# Nanobody design against an Actinomycetes histidine kinase

Target, a histidine kinase from Actinomycetes (possibly a single domain): MAAALSALIADSPVPVDLRVPDDTSVPAAVEAAAYFVVSEALTNAAKHAGAQRCEVTLAGTADGGLTVRVRDDGRGGADPDGAGLDGLRRRVEALDGILSVQSPAGGPTVLSAEFPCAS

Starting nanobody, numbered sequentially along the chain: QVQLVESGGSLVQPGGSLRLSCAASGRTSSILRMGWFRQAPGKEREFVAAIWWHTGKTNYADSAKGRFTLSRDNTKNTVYLQMNSLKPDDTAVYYCAASRRLNTRFPEEEFDYWGQGTQVTVSS

Predicted structure:
């Protein structure tokens, strides 16, 4: 996960600050979904022109799950229930995760995915 | 818990060269950057160079550009700082540092782990 995210961020047209947890192990399917969430969120930040920086934070949960948060400083106004997020929501929910989006007009846009522990 | 061990600090003449090493051990899987800071007597610790661990991308302070080269050996969890054309102003304790953050900012608070330092002295 760390190597793939580092490569993705190195190629991003918008500067990205990435933070990873100190020591977290999650299933490969969760790693792949987290990568997809970050990739799609960065694409959306670039498409909405005006984003000058993104922050990506991955954090382990006490139960062994993972949270992924992507914040961009663009102009906001994305519809949390819009069709543009359907593919992303489906992938997150396929792993019993929850996707949430906050995107007030004027920004910022914060996209969060929570993946539960695989029991 | 990441441990960083520096080596290679020495006394050297102006115009000389020196190679510093820093080996990382312990729980190293979350390290995204490794690099070097230095602190001269009576001065604040300042950034010298850093490398993005997984991509090999490097960044240098202006004082290091053209004279210092940072490289890595992933198989040994080790970074090397090749220092050429050394000047008396390069005299300092050199500290290895590592970070769980990937960005282009290099203040001390962006780095989570620190070595004990190795002395470099450049004098005639």
């Amino acid at each position: 996960m760390a190597a793939a995210l580092s490569a993705l961020i190195a190629d991003s047209p918008v500067p990205v600050d990435l933070r990873v947890p100190d020591d977290t192990s999650v299933p490969a399917a969760v790693e792949a979904a987290a990568y997809f969430v970050v990739s799609e969120a960065l694409t959306n930040a670039a498409k909405h022109a005006g984003a000058q920086r993104c922050e990506v934070t991955l954090a382990g949960t006490a139960d062994g799950g993972l949270t992924v948060r992507v914040r961009d400083d663009g102009r906001g106004g994305a519809d949390p229930d819009g069709a543009g997020l359907d593919g992303l929501r489906r992938r997150v929910e396929a792993l019993d995760g929850i996707l949430s989006v906050q995107s007030p007009a004027g920004g910022p846009t914060v996209l969060s995915a929570e993946f539960p522990c695989a029991s | 818990q990441v441990q960083l061990v520096e080596s290679g600090g020495s006394l050297v003449q102006p115009g000389g060269s020196l190679r510093l090493s820093c080996a990382a051990s312990g729980r190293t899987s979350s390290i995204l950057r490794m690099g070097w800071f230095r602190q001269a007597p009576g001065k604040e610790r300042e950034f010298v160079a850093a490398i993005w661990w997984h991509t090999g991308k490097t960044n240098y302070a202006d004082s290091a550009k053209g004279r210092f080269t940072l490289s890595r050996d992933n198989t040994k969890n080790t970074v090397y700082l090749q220092m050429n054309s050394l000047k008396p102003d390069d005299t300092a304790v050199y500290y290895c540092a590592a970070s769980r953050r990937l960005n282009t900012r290099f203040p001390e608070e962006e780095f989570d782990y620190w070595g004990q330092g190795t002395q470099v002295t450049v004098s005639s």

All structures and outcomes here came from computed predictions, and none was measured.

## CDR3 along the target strand

Round 1 put threonine in place of the binder's Leu102 and aspartate in place of Thr104, and the predicted effect on binding was unfavorable. Leu102 had packed against target Ser6 and Leu18 and paired backbones with Leu18. Threonine kept the Leu18 contacts, traded Ser6 for Ile9 and added hydrogen bonds to the strand's backbone, while Asp104 only grazed target Asp17. Binder Trp52 and Thr55 lost contacts with the target helix, which may have outweighed the new bonds.

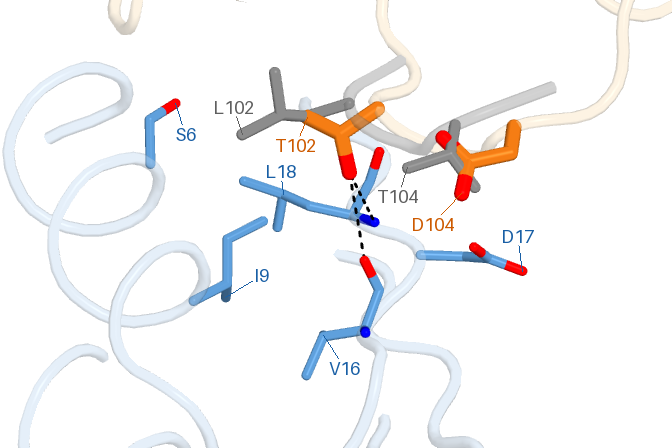
Positions 102 and 104 near target Ser6, Ile9 and Val16 to Leu18, with old side chains gray, new ones orange and target residues blue. In every panel, a dashed line is a polar contact in that particular model; the discussion ignores those that don't recur across predictions.

## CDR1, CDR2 and neighboring CDR3 contacts

In round 2, as long as histidine stood in place of Ser29 and valine in place of Ser30, the binder was predicted to fall far short of the working design, still the starting sequence. No reliable pose emerged. Ser29 had only brushed target Asp23, but Ser30 had rested on target Asp22 and hydrogen-bonded to its backbone. Valine has no hydroxyl to offer there.

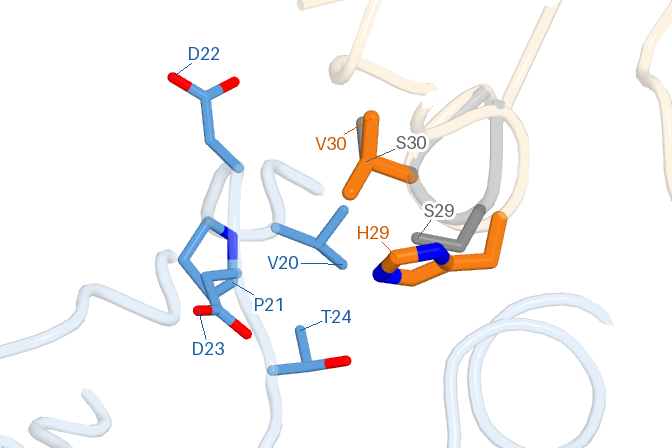
His29 and Val30 beside target Val20 to Thr24.

The round 3 variant, with threonine in place of Ser30 and glutamine in place of Tyr113, was dropped for much worse predicted binding. It could not be placed with confidence. Both original residues had hydrogen-bonded to target Asp22, so two links to one residue may have been disturbed at once.

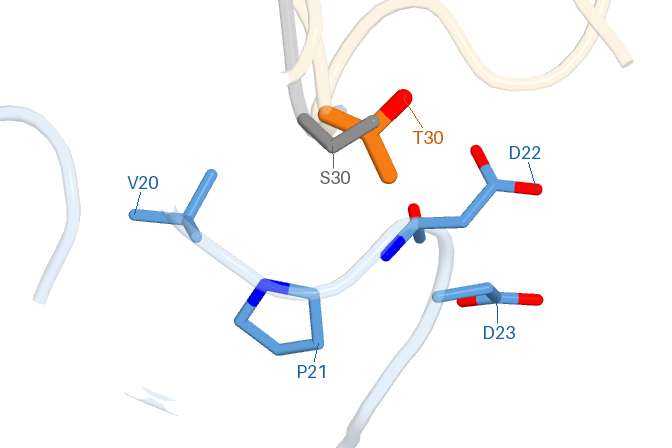
Thr30 near target Val20 to Asp23, overlaid on the earlier pose.

With phenylalanine in place of Trp52 and valine in place of Trp53 in round 4, predicted binding fell steeply and the pose became uncertain. Trp52 had covered Ile9 and Ala10 of the target helix, whereas Trp53 had no stable contact. The smaller side chains may have covered less nonpolar surface or changed the shape of CDR2.

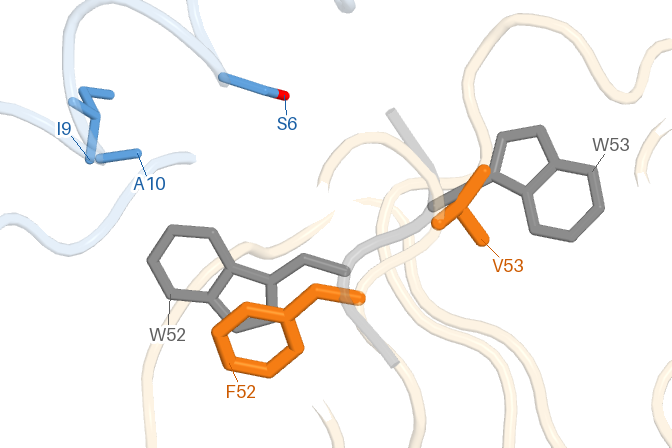
Phe52 and Val53 with target Ser6, Ile9 and Ala10.

Round 5 tried threonine in place of Ser30 and asparagine in place of Arg105, and versus the working design it was predicted to bind worse. Thr30 still lay against target Asp22 but lacked the hydrogen bond. Arg105 had formed a salt bridge with target Asp17, despite sitting near target Arg53, while asparagine packed on target Pro15 instead. New contacts, including a bridge from binder Arg101 to Asp17 and backbone pairing of Thr104 with target Val16, apparently did not compensate.

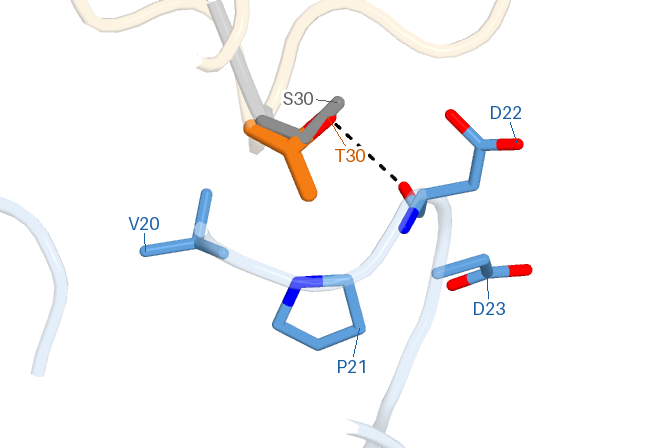
Thr30 beside target Val20 to Asp23.

Under round 6's leucine in place of Arg27 and threonine in place of Ser30, the modelled interaction was strongly disfavored, with no dependable pose. Arg27 had barely reached target Asp23, though its charge may have suited that acidic loop. All three Thr30 variants had fared worse, but each carried a second mutation.

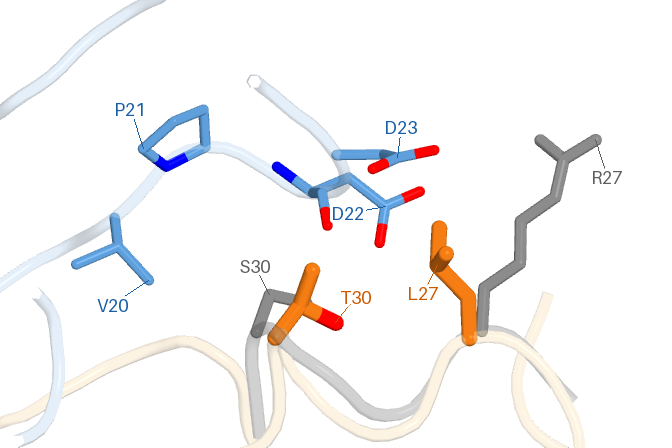
Leu27 and Thr30 near target Val20 to Asp23, overlaid on the earlier pose.

## Around target Arg19 and Asp22

Round 7 put glycine in place of both Arg101 and Pro107, and the predicted effect on binding was favorable. Arg101 had pressed against target Arg19, setting two positive charges together, whereas glycine only skimmed target Leu18 and Arg19. Binder Arg100 now packed on Arg19, and Asp112 formed a salt bridge with it. Removing one arginine plausibly eased repulsion and made room for an acidic partner. Position 107 had no lasting contact either way, and its share was unresolved. This variant became the working design.

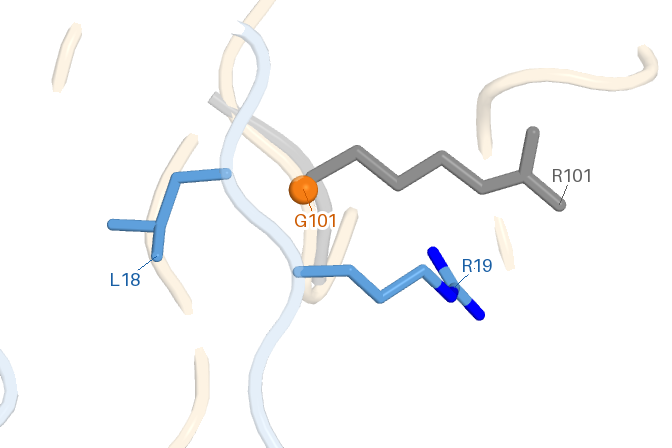
Gly101, in place of arginine, beside target Leu18 and Arg19.

In round 8, as long as leucine stood in place of Asn103 and asparagine in place of Asp112, the binder was expected to trail the working design badly. No convincing pose was found. Asn103 had packed on target Asp17, a charged neighbor that suits leucine poorly, and neutral Asn112 could not supply the salt bridge to Arg19.

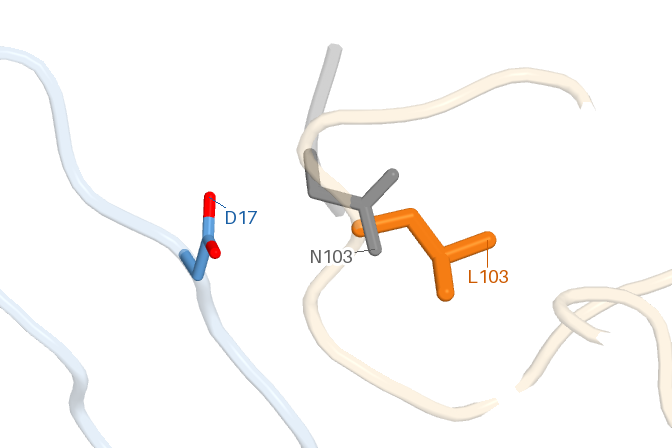
Leu103 near target Asp17, overlaid on the earlier pose.

Round 9's variant, with arginine in place of Ser99 and serine in place of Arg100, was set aside for far poorer predicted binding. Its placement was unreliable. Arg100 had lain across target Arg19 and Asp22 and hydrogen-bonded to the backbone of Val20 between them, a span too long for serine. Ser99 had just touched Arg19, so arginine there may also have brought back repulsion.

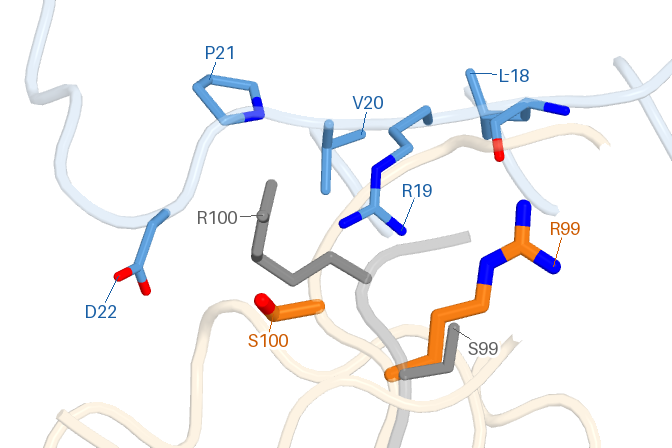
Arg99 and Ser100 near target Leu18 to Asp22, overlaid on the earlier pose.

With aspartate in place of Arg100 and glutamate in place of Asp112 in round 10, predicted binding dropped sharply, leaving no trustworthy pose. Aspartate might have complemented target Arg19, but it would also have faced acidic Asp22 and lacked arginine's reach. Glutamate kept the charge used in the Arg19 bridge, though on a longer side chain.

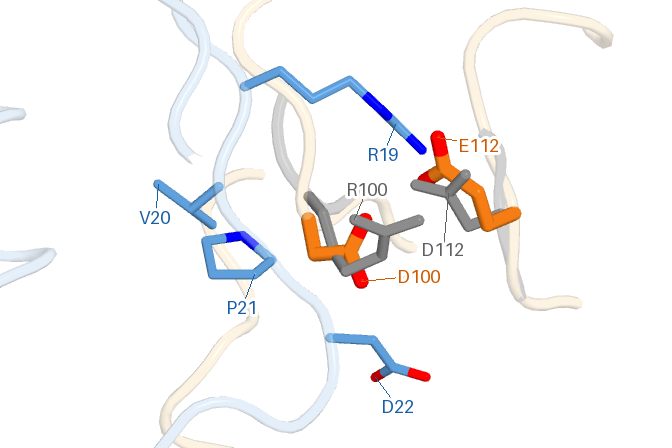
Asp100 and Glu112 near target Arg19 to Asp22, overlaid on the earlier pose.

Round 11 introduced glutamine in place of Arg33 and proline in place of Gly107, and against the working design it was predicted to bind far worse. Neither position held a steady target contact before or after. Elsewhere, binder Glu110 gained bonds to target Arg19 and Trp52 met Ile9, while His54 left target Ser6 and Asn103 left Asp17. The contacts did not explain so large a decline, and altered loop shape was one possibility.

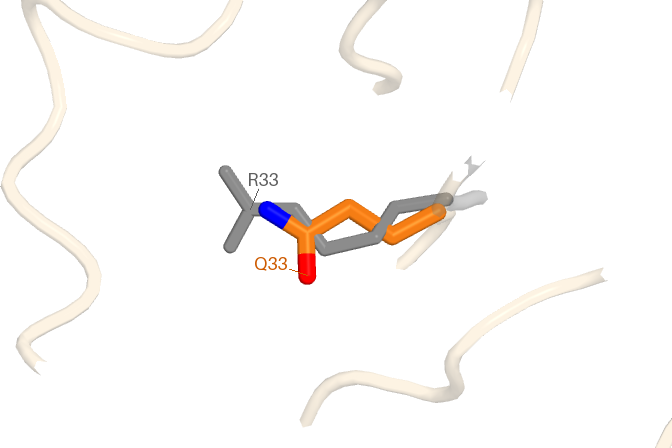
Gln33, in place of arginine, with no target residue close enough to draw.

Under round 12's glutamate in place of Ser30 and histidine in place of Arg100, the computed interaction was heavily disfavored, and no pose was credible. Both original residues had packed on target Asp22. The pair added a negative charge beside that acidic loop and removed a dependable positive one, probably a poor exchange.

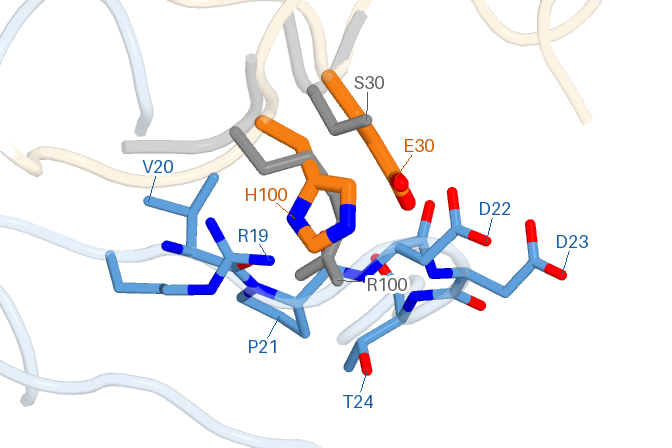
Glu30 and His100 near target Arg19 to Thr24, overlaid on the earlier pose.

## The interface rim and the target helix

Round 13 put aspartate in place of both Ser29 and Thr104, and the effect on modelled binding was favorable. Ser29 had grazed target Ala2, and Asp29 also brushed Thr24. Thr104 had made no steady contact, while Asp104 just reached target Arg53, perhaps with a weak attraction. Binder Ser30 regained its hydrogen bond to the Asp22 backbone, absent from the round 7 design. Asp104 had also appeared in round 1's weaker variant, so it could not be credited alone. Both mutations joined the working design.

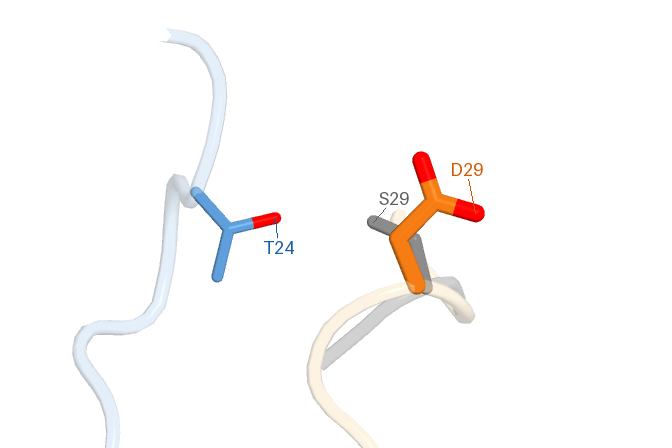
Asp29, in place of serine, near target Thr24.

In round 14, as long as phenylalanine stood in place of both Leu32 and His54, the binder was predicted to lag far behind the working design. It found no confident placement. Leu32 had nestled among target Ala2, Leu18 and Val20, and His54 had lain on Ala2, Ala3 and Ser6 of the helix. Two bulkier rings may have crowded this closely fitted patch.

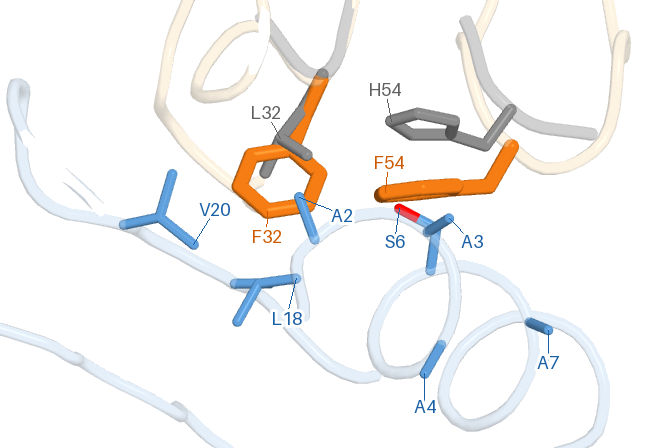
Phe32 and Phe54 near target Ala2, Ala3, Ser6, Leu18 and Val20, overlaid on the earlier pose.

The round 15 variant, with tyrosine in place of Arg100 and phenylalanine in place of Arg105, was discarded for much weaker predicted binding. Tyr100 kept the backbone pairing with target Val20 and the packing on Asp22, but lost the additional Val20 bond and the Arg19 contact. Phe105 packed on target Arg53 and gave up the Asp17 salt bridge, and binder Tyr113 lost its bond to Asp22. Relief from like charges apparently did not repay these losses.

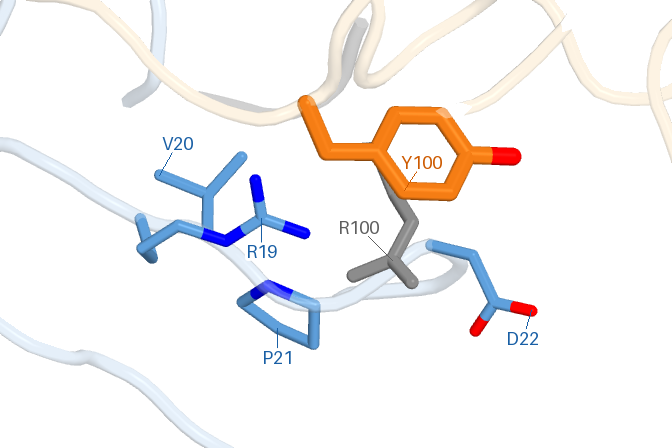
Tyr100, in place of arginine, beside target Arg19 to Asp22.

## The final interface

The round 13 design was best overall, carrying Asp29, Gly101, Asp104 and Gly107. It was predicted to bind far better than the start, with moderate confidence in its interface.

Final sequence: QVQLVESGGSLVQPGGSLRLSCAASGRTDSILRMGWFRQAPGKEREFVAAIWWHTGKTNYADSAKGRFTLSRDNTKNTVYLQMNSLKPDDTAVYYCAASRGLNDRFGEEEFDYWGQGTQVTVSS

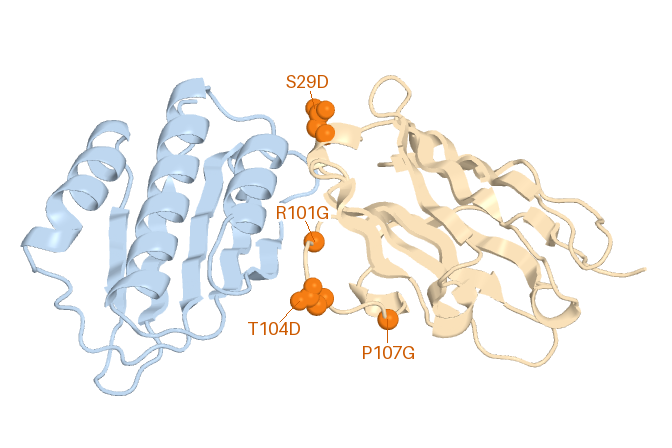
The final complex, with the target pale blue, the binder pale orange and side chains changed from the start as orange spheres.

Mutations always came in pairs, so single-position preferences remained inferences. The predictions favored a CDR3 that paired backbones with the target, Leu102 with Leu18 and Arg100 with Val20. They also favored matching the target's alternating charges: binder Arg105 and polar Asn103 at Asp17, acidic Asp112 at Arg19 with glycine nearby at 101, and the long, basic Arg100 reaching Asp22. The small hydroxyl of Ser30 and the phenol of Tyr113 supplied hydrogen bonds to Asp22, and Arg27 rested on Asp23.

At the target helix and adjoining nonpolar patch, the predictions favored medium-sized binder side chains at Leu32, His54, Thr55 and Leu102. They argued against bulkier rings at 32 and 54, replacing Ser30 or Arg100, and adding positive charge beside target Arg19. They also warned against treating positions without direct contacts, such as 33 and 107, as free to change.